# Fitting a helical minibinder to an acyltransferase

How can two helices cover a surface that mixes hydrophobic side chains, exposed backbone and charged arginines? This acyltransferase site, built mostly of strands and loops, poses that problem to an 85-residue minibinder. All structures and binding outcomes here are computed, not measured.

Target sequence: MIRDYLEDKPLIDESVFVAKSADVIGNVKIGKDSSIWYNAVVRGDEGPITIGENTNIQDCSIVHGDTETIIGNNVTVGHRSIVHGCKISDNVLIGMGSIILDNAEIGEYTLIGAGTLITSNKKFPPGVLIMGSPGKVVRELTEEDKKYIDESYEWYLEAAQNQKY

Starting binder: GMSIEEFIELTAKAGAQFSGVLRDIADFLMEEKGLTQNEAHDIVIKLDYKYAMLMDTMDIEDLREKMYAQAEKYAEKVLEEKAKQ

Backbone model:
């Protein structure tokens, strides 16, 4: 369900796939070719939410925050993840079941392993692999890792087109 | 219905268990198989990709067994490639 909240109307590019069971509410902007999957919730009723281009918010994930939440371009937010009040740069892969909390900042081309917890106010540089609860940098990304990140969002571009049929 | 607090707790618990298995495997690969940190974490990323979908549906001990078995197969390949050099 796509709904207004008070004076705030979601601004969703016409190319975006929004699953019927997903909720997009209030002050939300979603860029070209992004997708919001089944039972995901993107709720901009306190902080504004900006989602860039080619970004997928996978099944049962939550995007919300008391303050601004920014998710860049070419981002994968894996199944059942929570992205709350933080800044996710371009070309990040958030492994399924991860939780990223207020005022965290994730640098460009970062791979977050499944089940990772990133606590409030943590700042991570670009180009790193983060794993664990709590999340820690375990190494720098290789070119193969970056290719894996790009293949992930590219796969979802195709998958979203198939949902339109 | 599940409350948001219950959802967060379940998500955090499942994630911590899965992440814990990945960390244990990385340590195992470095300590018992002699792999470097980079080699061990290259394997762990492959396991993450292959098994993360099962963290909510499979018993954690069964998942651990499958992941260790697969980690050993990947480690054998890494060690074979190193032996050729």
């Amino acid at each position: 369900m796509i709904r207004d909240y008070l004076e705030d109307k979601p601004l969703i590019d016409e190319s975006v796939f929004v699953a019927k069971s997903a909720d997009v509410i209030g002050n939300v902007k979603i860029g070209k070719d992004s997708s919001i999957w089944y039972n995901a919730v993107v709720r901009g009723d306190e902080g504004p939410i900006t989602i860039g281009e080619n970004t997928n918010i996978q099944d049962c994930s939550i995007v919300h925050g008391d303050t601004e939440t920014i998710i860049g371009n070419n981002v994968t937010v894996g199944h059942r993840s929570i992205v709350h009040g933080c800044k996710i740069s371009d070309n990040v892969l958030i492994g399924m079941g991860s939780i990223i909390l207020d005022n965290a900042e994730i640098g460009e081309y970062t791979l977050i392993g499944a089940g990772t917890l990133i606590t409030s106010n943590k700042k991570f540089p670009p180009g790193v692999l983060i794993m664990g609860s709590p999340g820690k940098v375990v190494r720098e990304l290789t070119e193969e890792d970056k290719k894996y990140i790009d293949e992930s969002y590219e796969w979802y571009l195709e998958a979203a087109q198939n949902q339109k049929y | 219905g599940m409350s948001i607090e219950e959802f967060i707790e379940l998500t955090a618990k499942a994630g911590a268990q899965f992440s814990g298995v990945l960390r244990d495997i990385a340590d195992f690969l470095m300590e018992e198989k002699g792999l470097t940190q980079n080699e061990a974490h290259d394997i762990v990323i492959k396991l993450d990709y292959k098994y993360a979908m099962l963290m909510d549906t499979m018993d954690i001990e069964d998942l651990r067994e499958k992941m260790y078995a697969q980690a050993e197969k990947y480690a054998e390949k890494v060690l074979e490639e190193k032996a050729k050099q």

Each candidate makes one replacement in the binder and is compared with the baseline, the best design so far.

## Candidate 1: Gly15 to Phe

Problem: Gly15, in helix 1, grazes target Gly97 and Gly115. Would you keep the Phe variant or drop it?

Solution: Drop it; predicted binding suffers. No reliable bound structure emerges. A ring probably cannot fit where the helix runs so close to the target's loops.

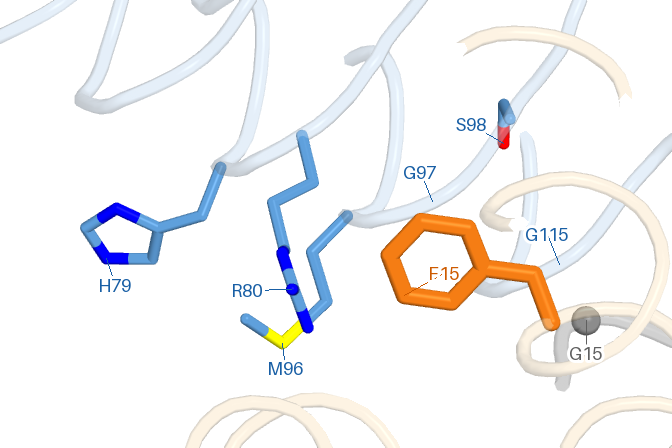
Gly15 to Phe, with the old residue gray, the new orange, and target residues including Gly97 and Gly115 blue. Only one of the repeated predictions is pictured each time, with dashes for its possible hydrogen bonds; some don't hold up in repeat predictions, and the text doesn't count them.

## Candidate 2: Asp42 to Glu

Problem: Asp42, in helix 2, forms a salt bridge with target Arg139. Rate Glu here: helps, hurts, or neutral?

Solution: It hurts in the prediction, leaving the binder's placement uncertain. Since the charge is preserved, the extra methylene may misalign the pair.

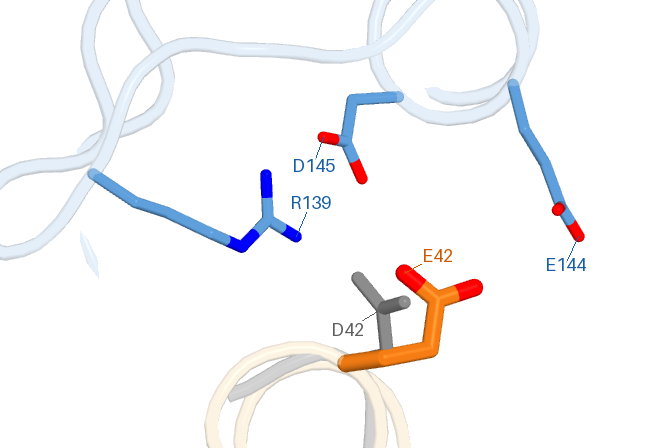
Asp42 to Glu, overlaid on the baseline pose near target Arg139, Glu144 and Asp145.

## Candidate 3: Asp56 to Met

Problem: Asp56, in helix 2, makes a salt bridge to target Arg80. Tag the Met variant: better, worse, or tie.

Solution: Worse, as modelled, with no dependable complex. Methionine gives up the charge pairing, and its flexible chain apparently offers too little in return.

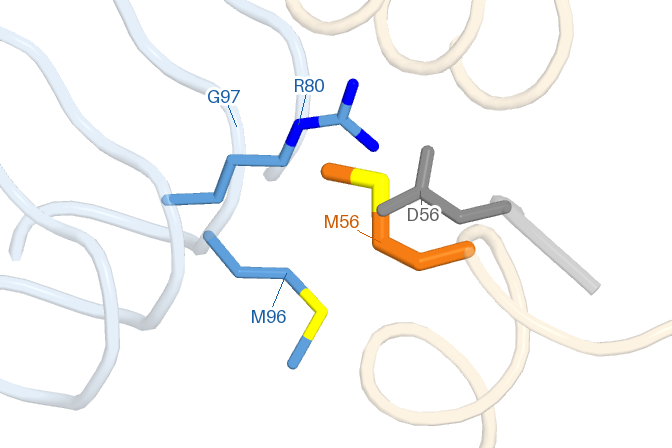
Asp56 to Met beside target Arg80 and Met96.

## Candidate 4: Ala52 to Gly

Problem: Ala52, in helix 2, rests on target Met96. With Gly here, how well does the binder bind?

Solution: Less well than before, the prediction suggests, and its position is unresolved. Glycine removes the contacting methyl group and may also loosen the helix.

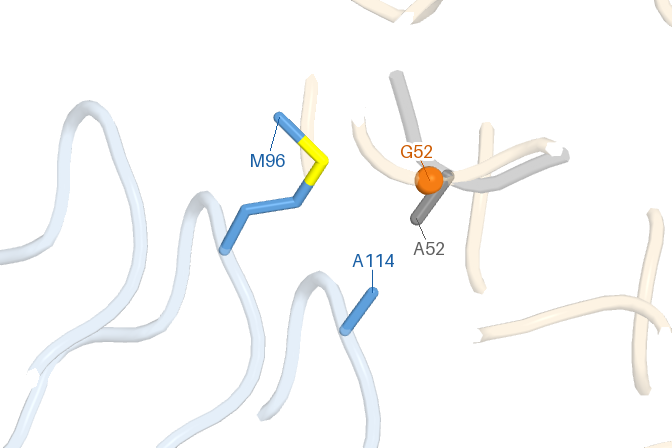
Ala52 to Gly near target Met96 and Ala114.

## Candidate 5: Thr11 to Lys

Problem: Thr11, in helix 1, nestles against target Arg80, Gly97 and Ile99. What does Lys do to binding?

Solution: It weakens predicted binding, and no convincing arrangement appears. A long, positive side chain may crowd this spot and repel the target arginine.

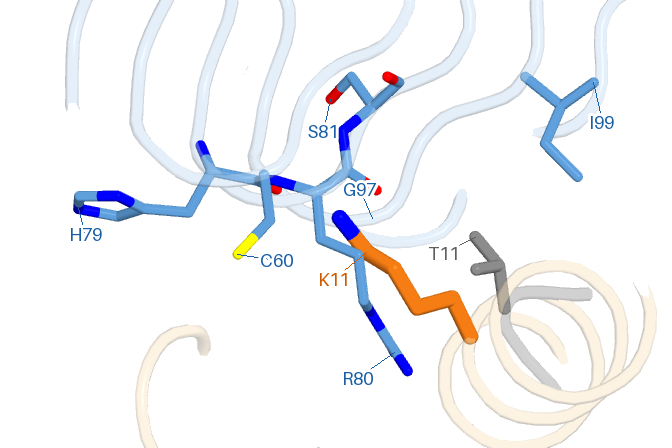
Thr11 to Lys, superimposed on the baseline pose by target Arg80, Gly97 and Ile99.

## Candidate 6: Ala12 to Asp

Problem: Ala12, in helix 1, just brushes target Ile99. Your budget covers only variants that improve binding. Does Asp qualify?

Solution: It doesn't; computed binding goes down, and the geometry is uncertain. A carboxylate beside isoleucine would likely shed water without gaining a polar partner.

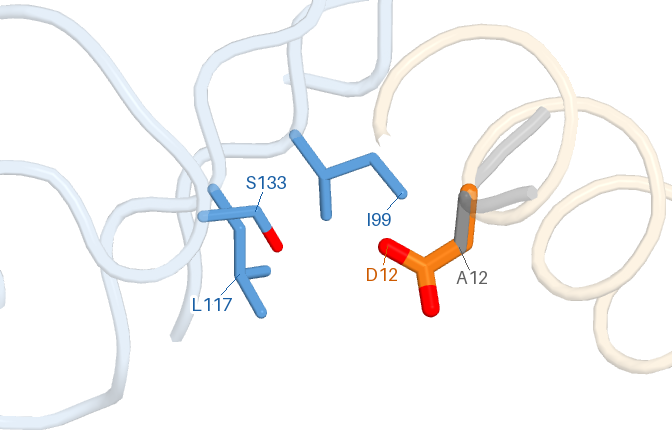
Ala12 to Asp near target Ile99, Leu117 and Ser133.

## Candidate 7: Phe7 to Met

Problem: Phe7, in helix 1, lies against target Ile62 and Arg80. Would you keep the Met variant or drop it?

Solution: Either way; predicted binding hardly shifts. Met7 retains the contact with target Ile62 but not Arg80, suggesting that hydrophobic cover of the isoleucine suffices. The baseline keeps Phe7.

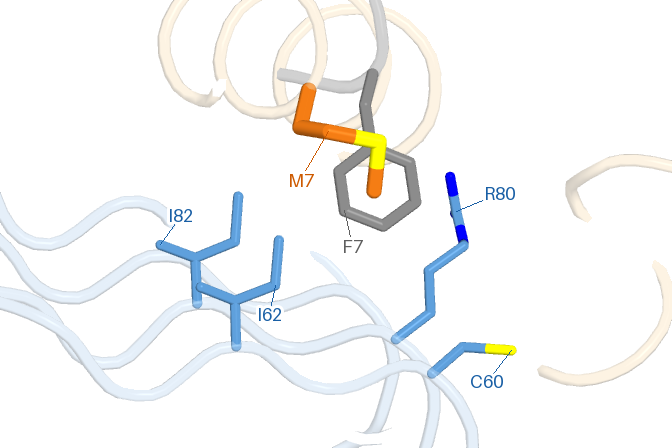
Phe7 to Met with target Ile62, Arg80 and Ile82.

## Candidate 8: Asp48 to Met

Problem: Asp48, in helix 2, touches target Gly113 and Ala114, hydrogen bonding to the latter's backbone. Rate Met here: helps, hurts, or neutral?

Solution: It hurts modelled binding, and the binder cannot be placed reliably. Methionine cannot reproduce that hydrogen bond and may be too long for the space.

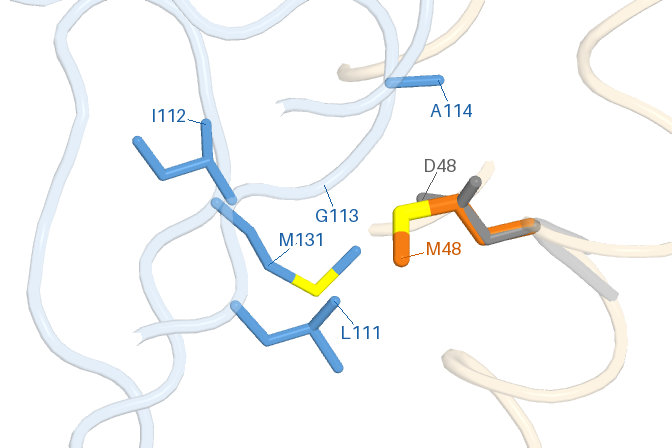
Asp48 to Met, laid over the baseline pose near target Gly113, Ala114 and Met131.

## Candidate 9: Ile8 to Arg

Problem: Ile8, in helix 1, meets target Ile82. Tag the Arg variant: better, worse, or tie.

Solution: Worse, by prediction, with no trustworthy contacts to inspect. A charged side chain is presumably a poor partner for this nonpolar patch of strand.

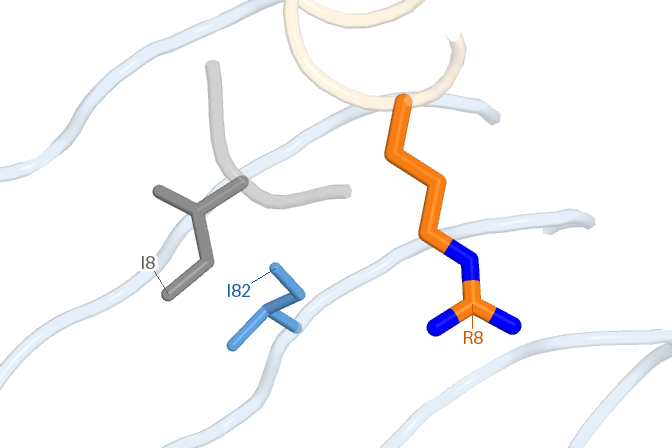
Ile8 to Arg, overlaid on the baseline pose beside target Ile82.

## Candidate 10: Asp56 to Gln

Problem: The baseline's Asp56 still pairs with target Arg80. After replacement by Gln, how well does the binder bind?

Solution: It is expected to bind less well, and its orientation is unclear. Like methionine, neutral, flexible glutamine seems not to compensate for the lost salt bridge.

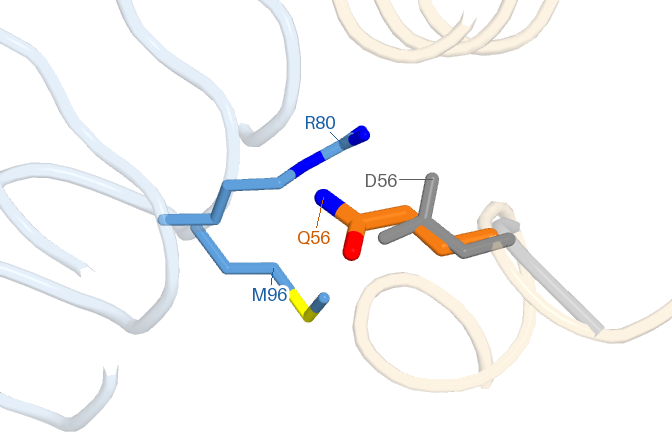
Asp56 to Gln, superimposed on the baseline pose near target Arg80 and Met96.

## Candidate 11: His41 to Tyr

Problem: His41, in helix 2, sits against target Val138 and Arg139. What does Tyr do to binding?

Solution: It greatly strengthens predicted binding, and this candidate becomes the baseline. Tyr41 keeps both contacts and also reaches target Met131. Elsewhere, binder Asp48 gains contact with that methionine, while binder Met53 leaves target His79. The larger ring probably covers the hydrophobic face of these strands more completely.

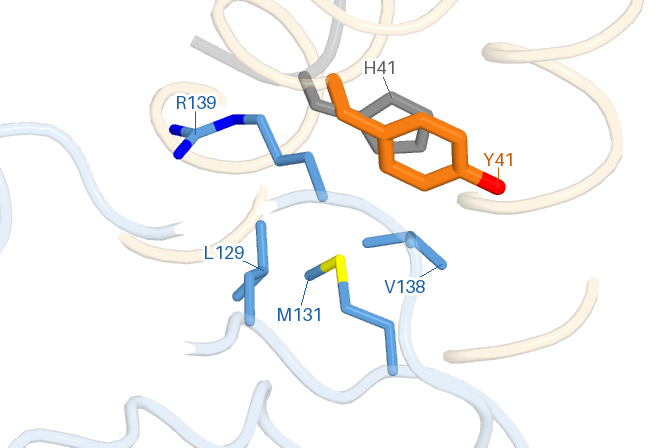
His41 to Tyr among target Leu129, Met131, Val138 and Arg139.

## Candidate 12: Arg23 to Leu

Problem: Arg23, in helix 1, has no consistent contact with the target. If you can afford only variants that improve binding, does Leu qualify?

Solution: It qualifies; computed binding goes up, and Leu23 joins Tyr41 in the baseline. Leu23 touches target Lys136. Among other shifts, binder Ser19 trades backbone hydrogen bonds with target Ala114 and Gly115 for one with Gly132. Leucine may help by removing a positive charge near the lysine while lying against its hydrocarbon stem.

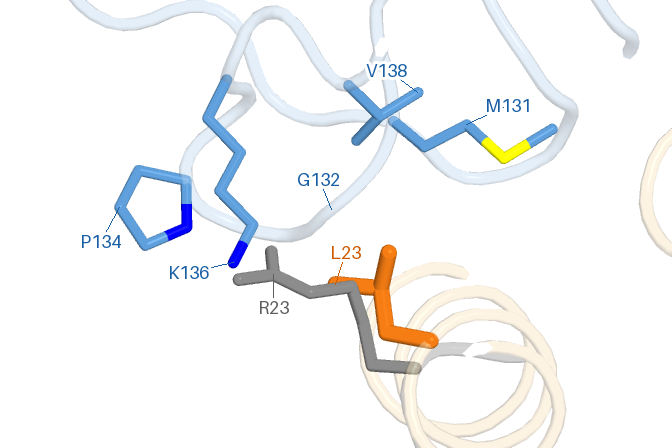
Arg23 to Leu near target Met131, Gly132 and Lys136.

## Candidate 13: Leu22 to Phe

Problem: Leu22, in helix 1, presses against target Met131. Would you keep the Phe variant or drop it?

Solution: Drop it; predicted binding suffers badly. Phe22 still touches target Met131, while binder Thr11 loses target Arg80 and binder Met55 shifts from target Ala114 to Met96. These contacts don't explain so large a loss, though the rigid ring may disturb how the helices sit.

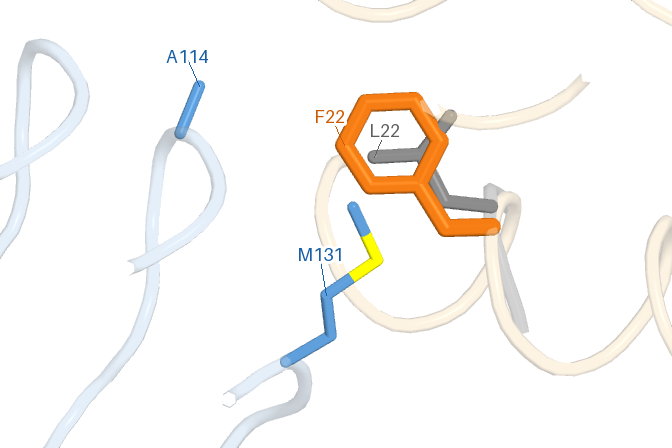
Leu22 to Phe beside target Ala114 and Met131.

## Candidate 14: Tyr49 to Phe

Problem: Tyr49, in helix 2, leans on Tyr148 in a target helix. Rate Phe here: helps, hurts, or neutral?

Solution: Neutral, as modelled, so Tyr49 stays. Phe49 preserves the ring contact, suggesting that the hydroxyl adds little. Binder Leu23 loses touch with target Lys136 at no evident cost.

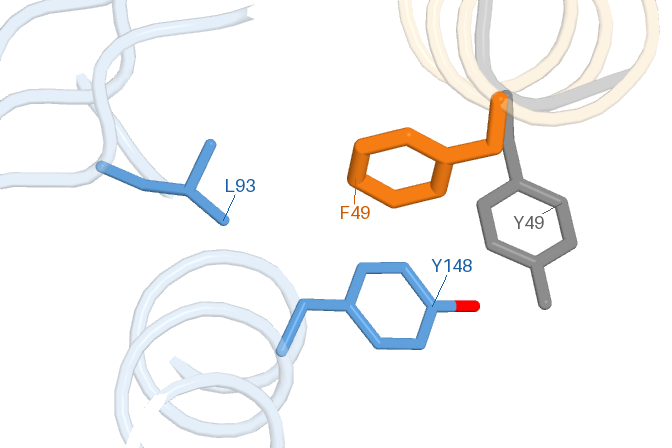
Tyr49 to Phe with target Leu93 and Tyr148.

## Candidate 15: Asp56 to Phe

Problem: Asp56 retains its salt bridge to target Arg80 in the current baseline. Tag the Phe variant: better, worse, or tie.

Solution: Better, by prediction, and Phe56 is carried forward. It lies against target Arg80. Binder Asp48 and Met55 gain contacts with target Ala114 and Gly115 respectively, while binder Thr11 and Leu23 lose packing against target Arg80 and Lys136. A flat aromatic face can pair well with arginine, which may repay the lost salt bridge as Met and Gln do not. Those two are tested on an earlier baseline, however, so the comparison is imperfect.

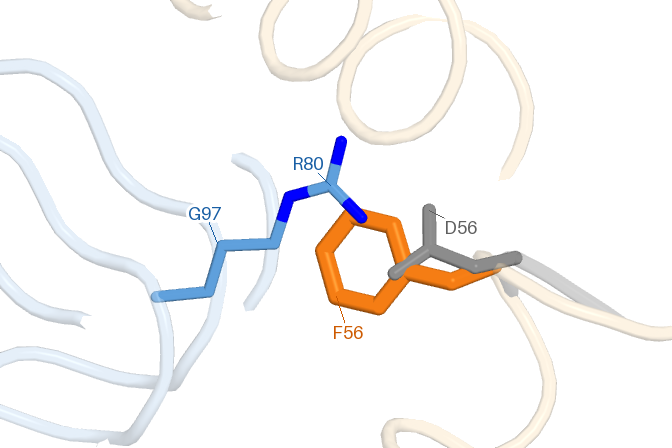
Asp56 to Phe beside target Arg80 and Gly97.

## What this target wants

The best design is candidate 15, which combines His41 to Tyr, Arg23 to Leu and Asp56 to Phe. Its interface is confidently modelled, and it is predicted to bind far better than the start.

Final binder: GMSIEEFIELTAKAGAQFSGVLLDIADFLMEEKGLTQNEAYDIVIKLDYKYAMLMFTMDIEDLREKMYAQAEKYAEKVLEEKAKQ

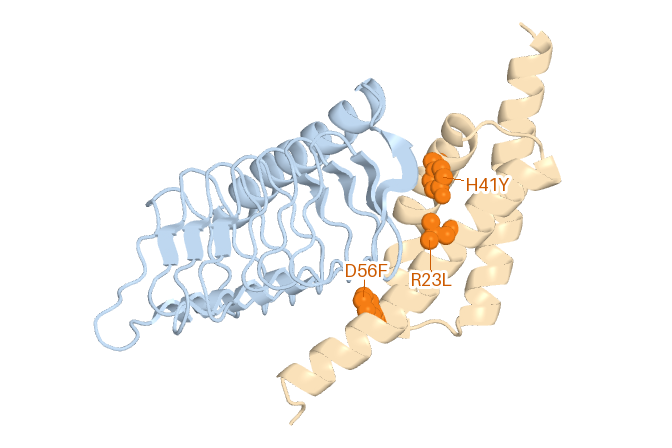
The final complex, with the target pale blue, the binder pale orange and the side chains that differ from the start as orange spheres.

The predictions favor hydrophobic cover around target Met131, supplied in the final complex by binder Leu22, Leu23, Tyr41 and Val44. Shape matters: tyrosine at 41 brings the largest gain, whereas phenylalanine at 22 is very costly. Near target Arg80, they favor phenylalanine at binder position 56, then aspartate, over methionine or glutamine.

They also favor short polar side chains at specific partners: binder Asp42 at target Arg139, binder Asp48 at the backbone of target Ala114, and binder Thr11 at target Arg80. Binder Ile8 and Ala52 supply nonpolar contacts with target Ile82 and Met96, while binder positions 7 and 49 tolerate the hydrophobic alternatives tried.

The predictions argue against bulk at binder position 15, positive charge at 8 or 11, negative charge at 12, a longer acid at 42, methionine at 48 and glycine at 52.